# Side-chain swaps in a minibinder against a putative dehydratase

A tyrosine on a loop marked one end of the site on this target, a putative pterin-4-alpha-carbinolamine dehydratase from the Terrabacteria group. From there the site ran along a strand and a helix, facing two helices of a 91-residue minibinder.

Target sequence: MAKLEESEILSALKEKIKGWEHTGDEIKKVYNFKDFNASIKFVNNLAGIAESMSHHPDIKIQYNKVTLNLSTHDEGGITSKDIKLAQKADEISS

Starting binder: SIALKILKVYVEAAEEGIDNPDITKDNAEFYISVIQDVVEQVKKELDDDDDDDDEDKDKARKNLKRAEEVIEKYEDRFGISRSSRSSSSHQ

Here is the predicted structure of the unmutated complex.
Amino acid sequence: MAKLEESEILSALKEKIKGWEHTGDEIKKVYNFKDFNASIKFVNNLAGIAESMSHHPDIKIQYNKVTLNLSTHDEGGITSKDIKLAQKADEISS
Amino acid sequence: SIALKILKVYVEAAEEGIDNPDITKDNAEFYISVIQDVVEQVKKELDDDDDDDDEDKDKARKNLKRAEEVIEKYEDRFGISRSSRSSSSHQ
């Protein structure tokens, strides 16, 4: 899996993963849910997807707020796996 | 594996949330169920025969103990019976 070029990341942020931001070697999004159960349900579903992809997000839960940071550590940056996982996270968050 | 990492996330969130005034008994029951499912998965993964290099194993063992403790706090705080937390129970 090859590290994405800056232009590819910008294209993905614009067209595929709206609301995500590129910070350093990662992409990041903060989700705000209506309550604690919604946050946990989201993370539980996301964990299943991450397992199926063998790609592990960095997750932080603060009650109704979930912060995701995604990168591909072995490549030292962002890959298509990160973009795909971000798309899946957006899909299950609604 | 994701289960080892998720256990840590859930335990930390539970510990921070025990005193949150917005948490309801329904939230607590749901969360106990979710943590117990992850605990069972982590226990299975710790029984694997390799992973000497998996530094998350030590954290997972600590977090299994923390999970038991925080579950009891939620049960005590919200009046949830410990006998009802069996994974085979119907609601």

Nothing was measured in a lab: structures were predicted, and each effect was judged by a computed interface score. Every mutant was built from and compared with the best design so far, the working design.

## The second helix and the start of the first

The first mutant had tyrosine in place of Phe30, a second-helix binder residue lying against the target's Asn37, Ile40 and Lys41. Predicted binding was about the same, and the swap was not kept. Tyrosine met the same neighbours, suggesting that its hydroxyl added little.

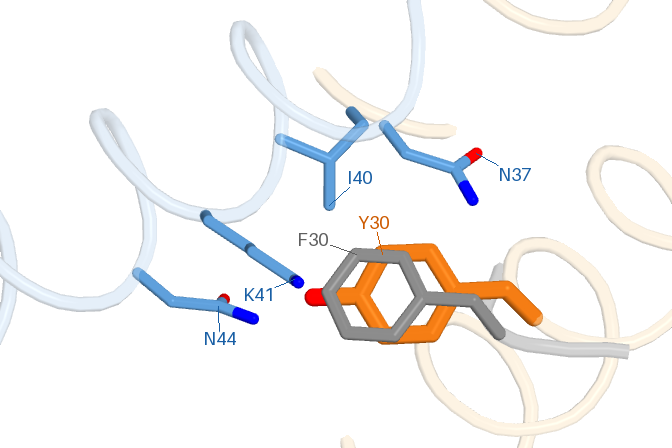
Tyrosine (orange) in place of binder Phe30 (gray), with target Asn37, Ile40, Lys41 and Asn44 in blue. Here and below, any dashes link polar atoms that lie close in one sampled model; a bond that most other predictions lack is treated as absent in the text.

Next came tyrosine in place of Ala3, which sat in the binder's first helix without steady target contact. This mutant was superior by the score and became the working design. The tyrosine found no steady partner either, but the backbone of binder Ile2 gained a hydrogen bond to target Glu51, so the benefit may have been indirect.

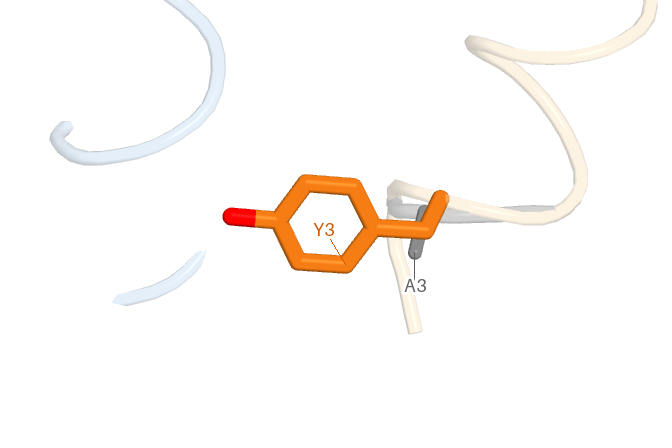
Tyrosine in place of binder Ala3, with no target residue near enough to draw.

Tyrosine in place of Phe30 was then retried on this new binder, where the phenylalanine still touched target Asn37, Ile40 and Lys41. Again the calculation had no clear preference, and phenylalanine stayed. This time the tyrosine reached only target Asn37 and Ile40, hinting that the lysine contact was dispensable.

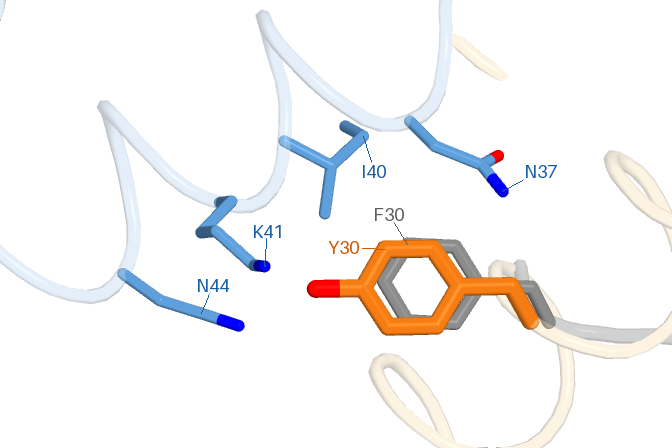
Tyrosine in place of binder Phe30, beside target Asn37, Ile40, Lys41 and Asn44.

## The first helix and the amino terminus

Isoleucine went in place of Glu16, a first-helix binder residue that formed a salt bridge with target Lys60. The result was a far poorer predicted binder and was dropped. Isoleucine only grazed target Tyr63. A nonpolar, beta-branched side chain may have suited neither the polar surroundings nor the helix.

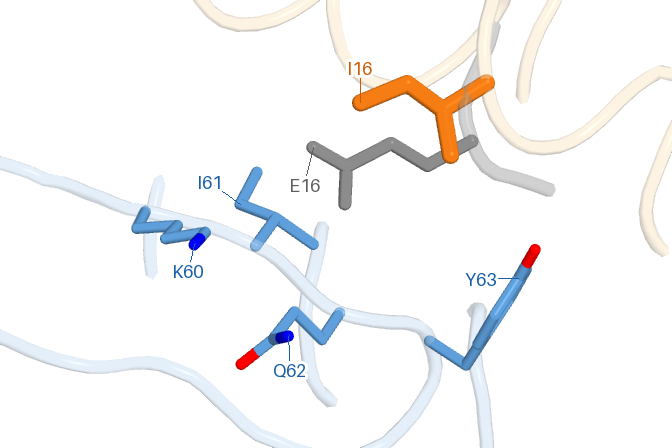
Isoleucine in place of binder Glu16, near target Lys60, Ile61, Gln62 and Tyr63.

The binder's Ile2 rested against target Ala47, Glu51 and His56, with its backbone hydrogen-bonded to that glutamate. Glutamine in place of Ile2 was disfavored by the calculation and discarded. It still touched target Glu51 and His56 but lost Ala47 and the hydrogen bond, so a nonpolar side chain probably seated this helix end better.

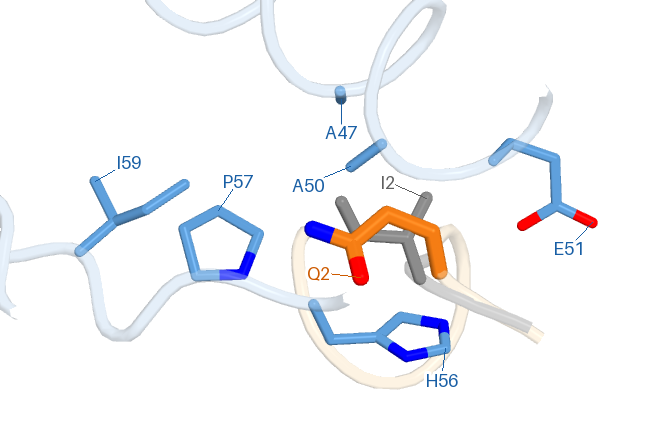
Glutamine in place of binder Ile2, among target Ala47, Ala50, Glu51, His56, Pro57 and Ile59.

Another mutant carried histidine in place of Ser1, the binder's terminal residue, which brushed target Glu51 and His56. It was expected to be a weaker binder, so serine remained. Histidine made no steady contact, and binder Ile2 lost its backbone hydrogen bond to target Glu51. The bulkier ring may have unsettled the terminus.

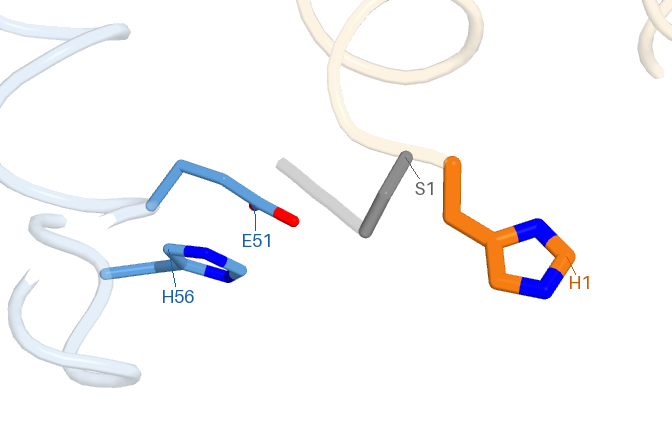
Histidine in place of binder Ser1, near target Glu51 and His56.

## The loop between the helices

In the binder's loop, Asp22 leaned on target Tyr63 and made a backbone hydrogen bond to it. Lysine in place of Asp22 gave a better predicted binder and was carried forward. Both interactions persisted, so the contacts did not explain the gain, although reversing the charge might have improved longer-range electrostatics.

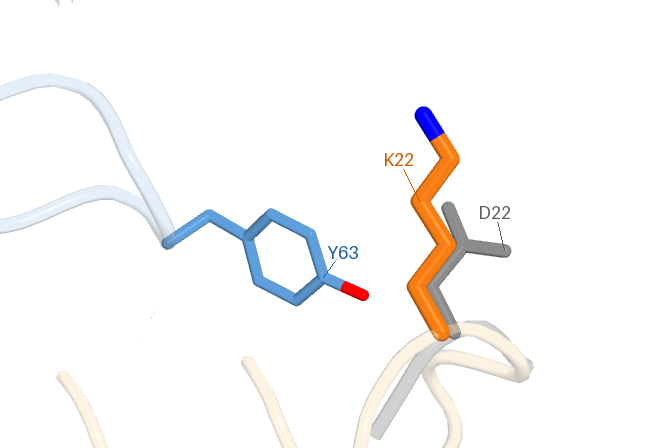
Lysine in place of binder Asp22, beside target Tyr63.

Arginine in place of Asn20 changed a binder loop residue that had only glancing contact with target Tyr63. The calculation strongly disfavored it, and asparagine was retained. Arginine lay more fully against that tyrosine, but binder Lys5 lost its hydrogen bond to the target's Pro57 backbone and its salt bridge to target Asp58. Binder Glu16 also lost its bridge to target Lys60. Accommodating the long side chain apparently disturbed the first helix.

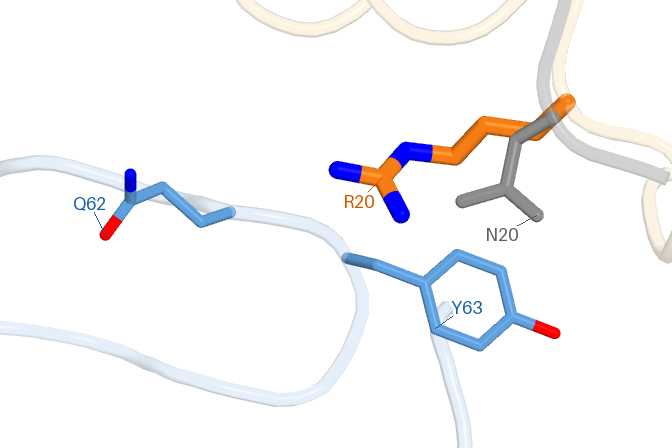
Arginine in place of binder Asn20, near target Gln62 and Tyr63.

## Facing the target's helix

Leucine was put in place of Tyr31, which touched target Phe36 and Ile40 from the binder's second helix. Expected to be a stronger binder, this mutant became the working design. Leucine retained only the Phe36 contact. A smaller, wholly nonpolar side chain may have fitted more comfortably beside that target ring.

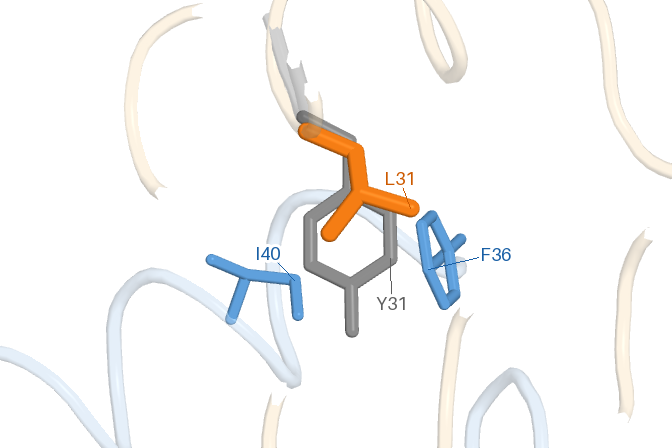
Leucine in place of binder Tyr31, beside target Phe36 and Ile40.

On the binder's first helix, Ile6 sat against target Ala47. Leucine in place of Ile6 was about level by the score and was not adopted. It covered the same alanine, as a similar hydrophobic residue might. Elsewhere, binder Glu16 gained contact with target Gln62, while binder Ile2 lost target His56 and its hydrogen bond to target Glu51, at no evident net cost.

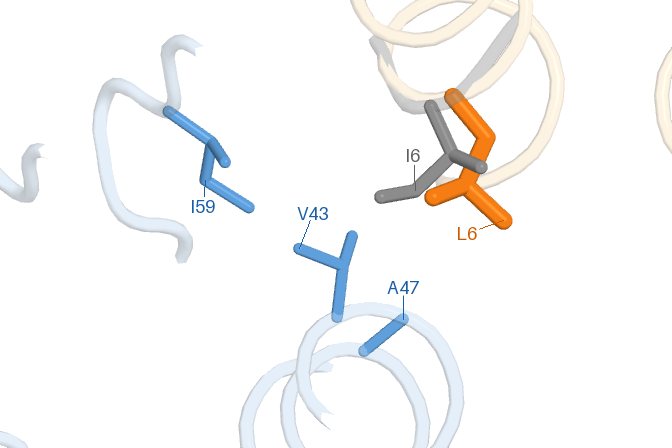
Leucine in place of binder Ile6, near target Val43, Ala47 and Ile59.

Histidine in place of Val34 altered a second-helix binder position that touched only target Ile40. The calculation favored this swap, and it joined the working design. Histidine reached both Ile40 and Asn44 on the target, plausibly because its polar ring suited the border between nonpolar and polar surface. The gain came even though binder Tyr10 lost a hydrogen bond to target Asn44 and binder Phe30 parted from target Lys41.

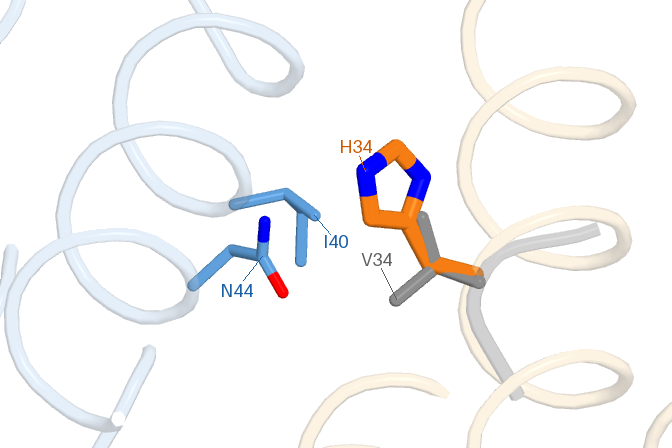
Histidine in place of binder Val34, beside target Ile40 and Asn44.

The binder's Phe30 now rested on target Asn37 and Ile40. With methionine in place of Phe30, the mutant was inferior by the score and was set aside. Methionine kept both neighbours and added target Lys41. Since tyrosine had been tolerated here, a flat aromatic ring probably mattered more than extra reach.

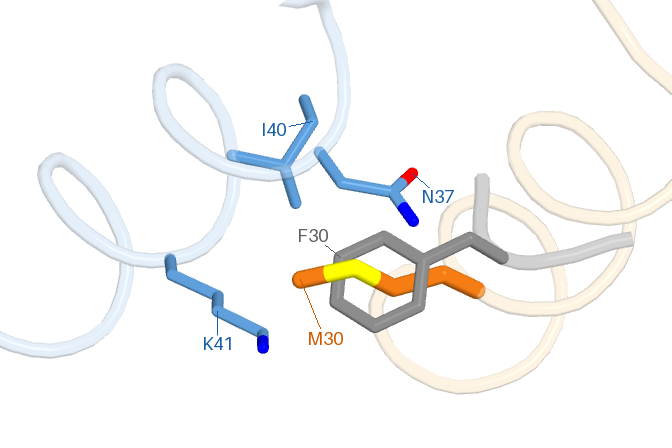
Methionine in place of binder Phe30, beside target Asn37, Ile40 and Lys41.

## The target's strand and its seam with the helix

Glutamine in place of Glu16 revisited the binder's salt bridge to target Lys60. Predicted binding hardly changed, and glutamate stayed. Glutamine merely skimmed target Lys60, Ile61 and Gln62. The bridge therefore looked dispensable, and isoleucine's earlier penalty more likely reflected its branching or lack of polarity.

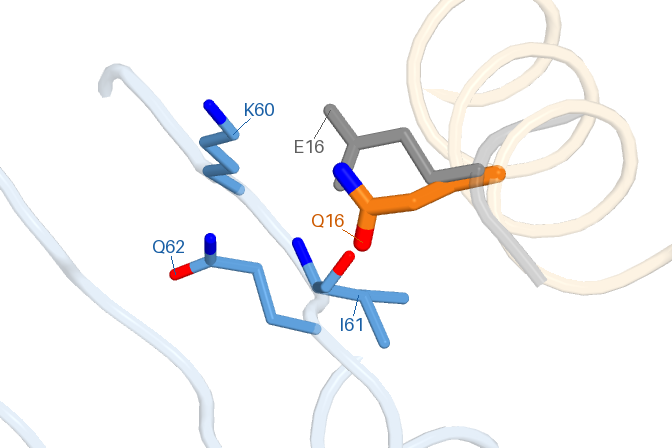
Glutamine in place of binder Glu16, near target Lys60, Ile61 and Gln62.

From the binder's first helix, Tyr10 spanned Ile40 and Val43 on the target's helix and Ile61 on its strand. Arginine in place of Tyr10 was expected to give a much weaker binder and was rejected. The mutant could not be placed reliably, leaving its contacts unknown. Burying a charge among those nonpolar residues was a likely problem.

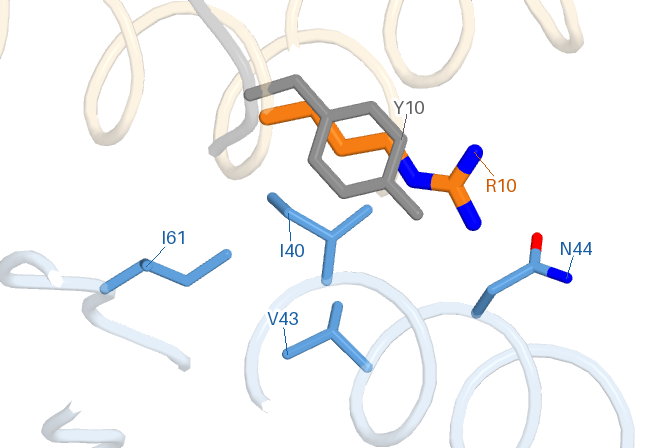
Arginine in place of binder Tyr10, overlaid on the working design's pose, with target Ile40, Val43, Asn44 and Ile61.

Valine in place of Tyr10 put a small binder side chain at the same patch of target Ile40, Val43 and Ile61. This was a poorer predicted binder, so tyrosine remained. Valine reached only Ile40, apparently too short to span the seam. Binder Phe30 regained target Lys41, but binder Ile2 lost target His56, and the hydrogen bonds to target Glu51 and Pro57 disappeared.

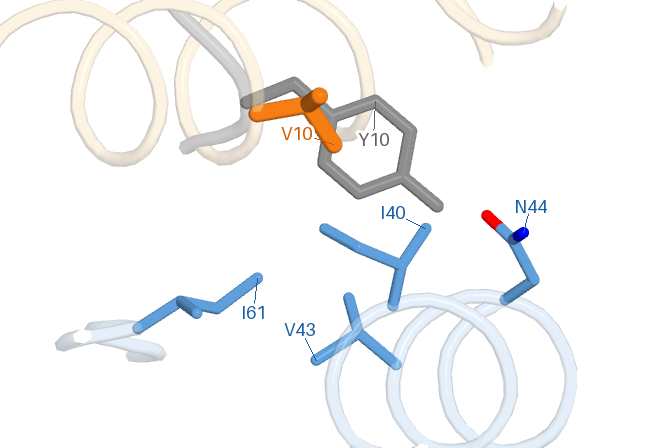
Valine in place of binder Tyr10, near target Ile40, Val43, Asn44 and Ile61.

Histidine in place of Tyr10 gave the binder a different ring opposite target Ile40, Val43 and Ile61. It was far inferior by the score and was not kept. Histidine touched only Ile40, the binder shifted, the hydrogen bonds to target Glu51 and Pro57 broke, and binder His34 left target Asn44. This smaller, more polar ring seemed unable to supply the nonpolar coverage of tyrosine.

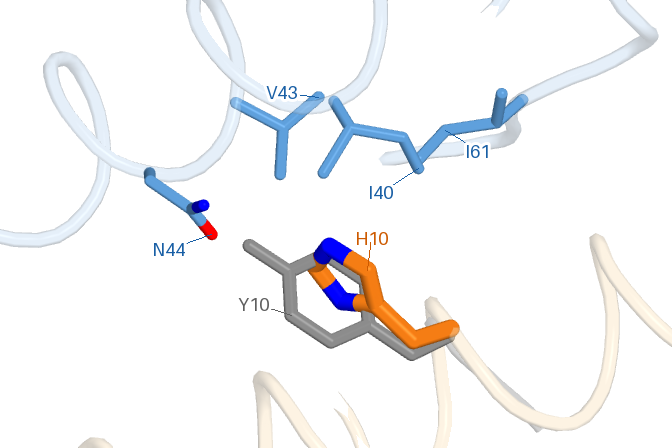
Histidine in place of binder Tyr10, near target Ile40, Val43, Asn44 and Ile61.

## The whole interface

The best design combined tyrosine in place of Ala3, lysine in place of Asp22, leucine in place of Tyr31 and histidine in place of Val34. It was a far better predicted binder than the start, with a confidently modelled interface.

Final binder: SIYLKILKVYVEAAEEGIDNPKITKDNAEFLISHIQDVVEQVKKELDDDDDDDDEDKDKARKNLKRAEEVIEKYEDRFGISRSSRSSSSHQ

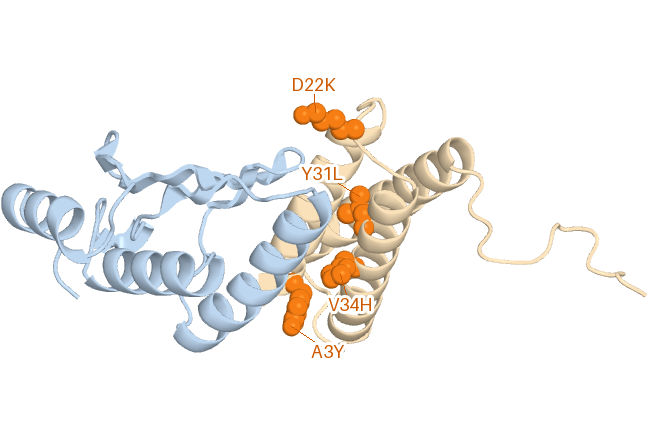
The final complex, with the target pale blue, the binder pale orange and side chains that differ from the start as orange spheres.

The predictions favored a nonpolar face on the binder's first helix, with a large aromatic at position 10 spanning target Ile40, Val43 and Ile61, and aliphatic residues at 2 and 6 over target Ala47. Binder Val9 and Ala13 also covered the target's strand, Ile23 met target Phe36 and Tyr63, and Asp26 and Asn27 hydrogen-bonded to target Asn37, though none of these was varied.

On the binder's second helix, the calculation preferred an aromatic at 30, leucine at 31 and histidine at 34. It accepted glutamate or glutamine at binder position 16, and favored tyrosine at 3 and lysine at 22 for less clear reasons. The binder choices it argued against were charged, small or more polar residues at 10, isoleucine at 16, arginine at 20, methionine at 30, glutamine at 2 and histidine at 1.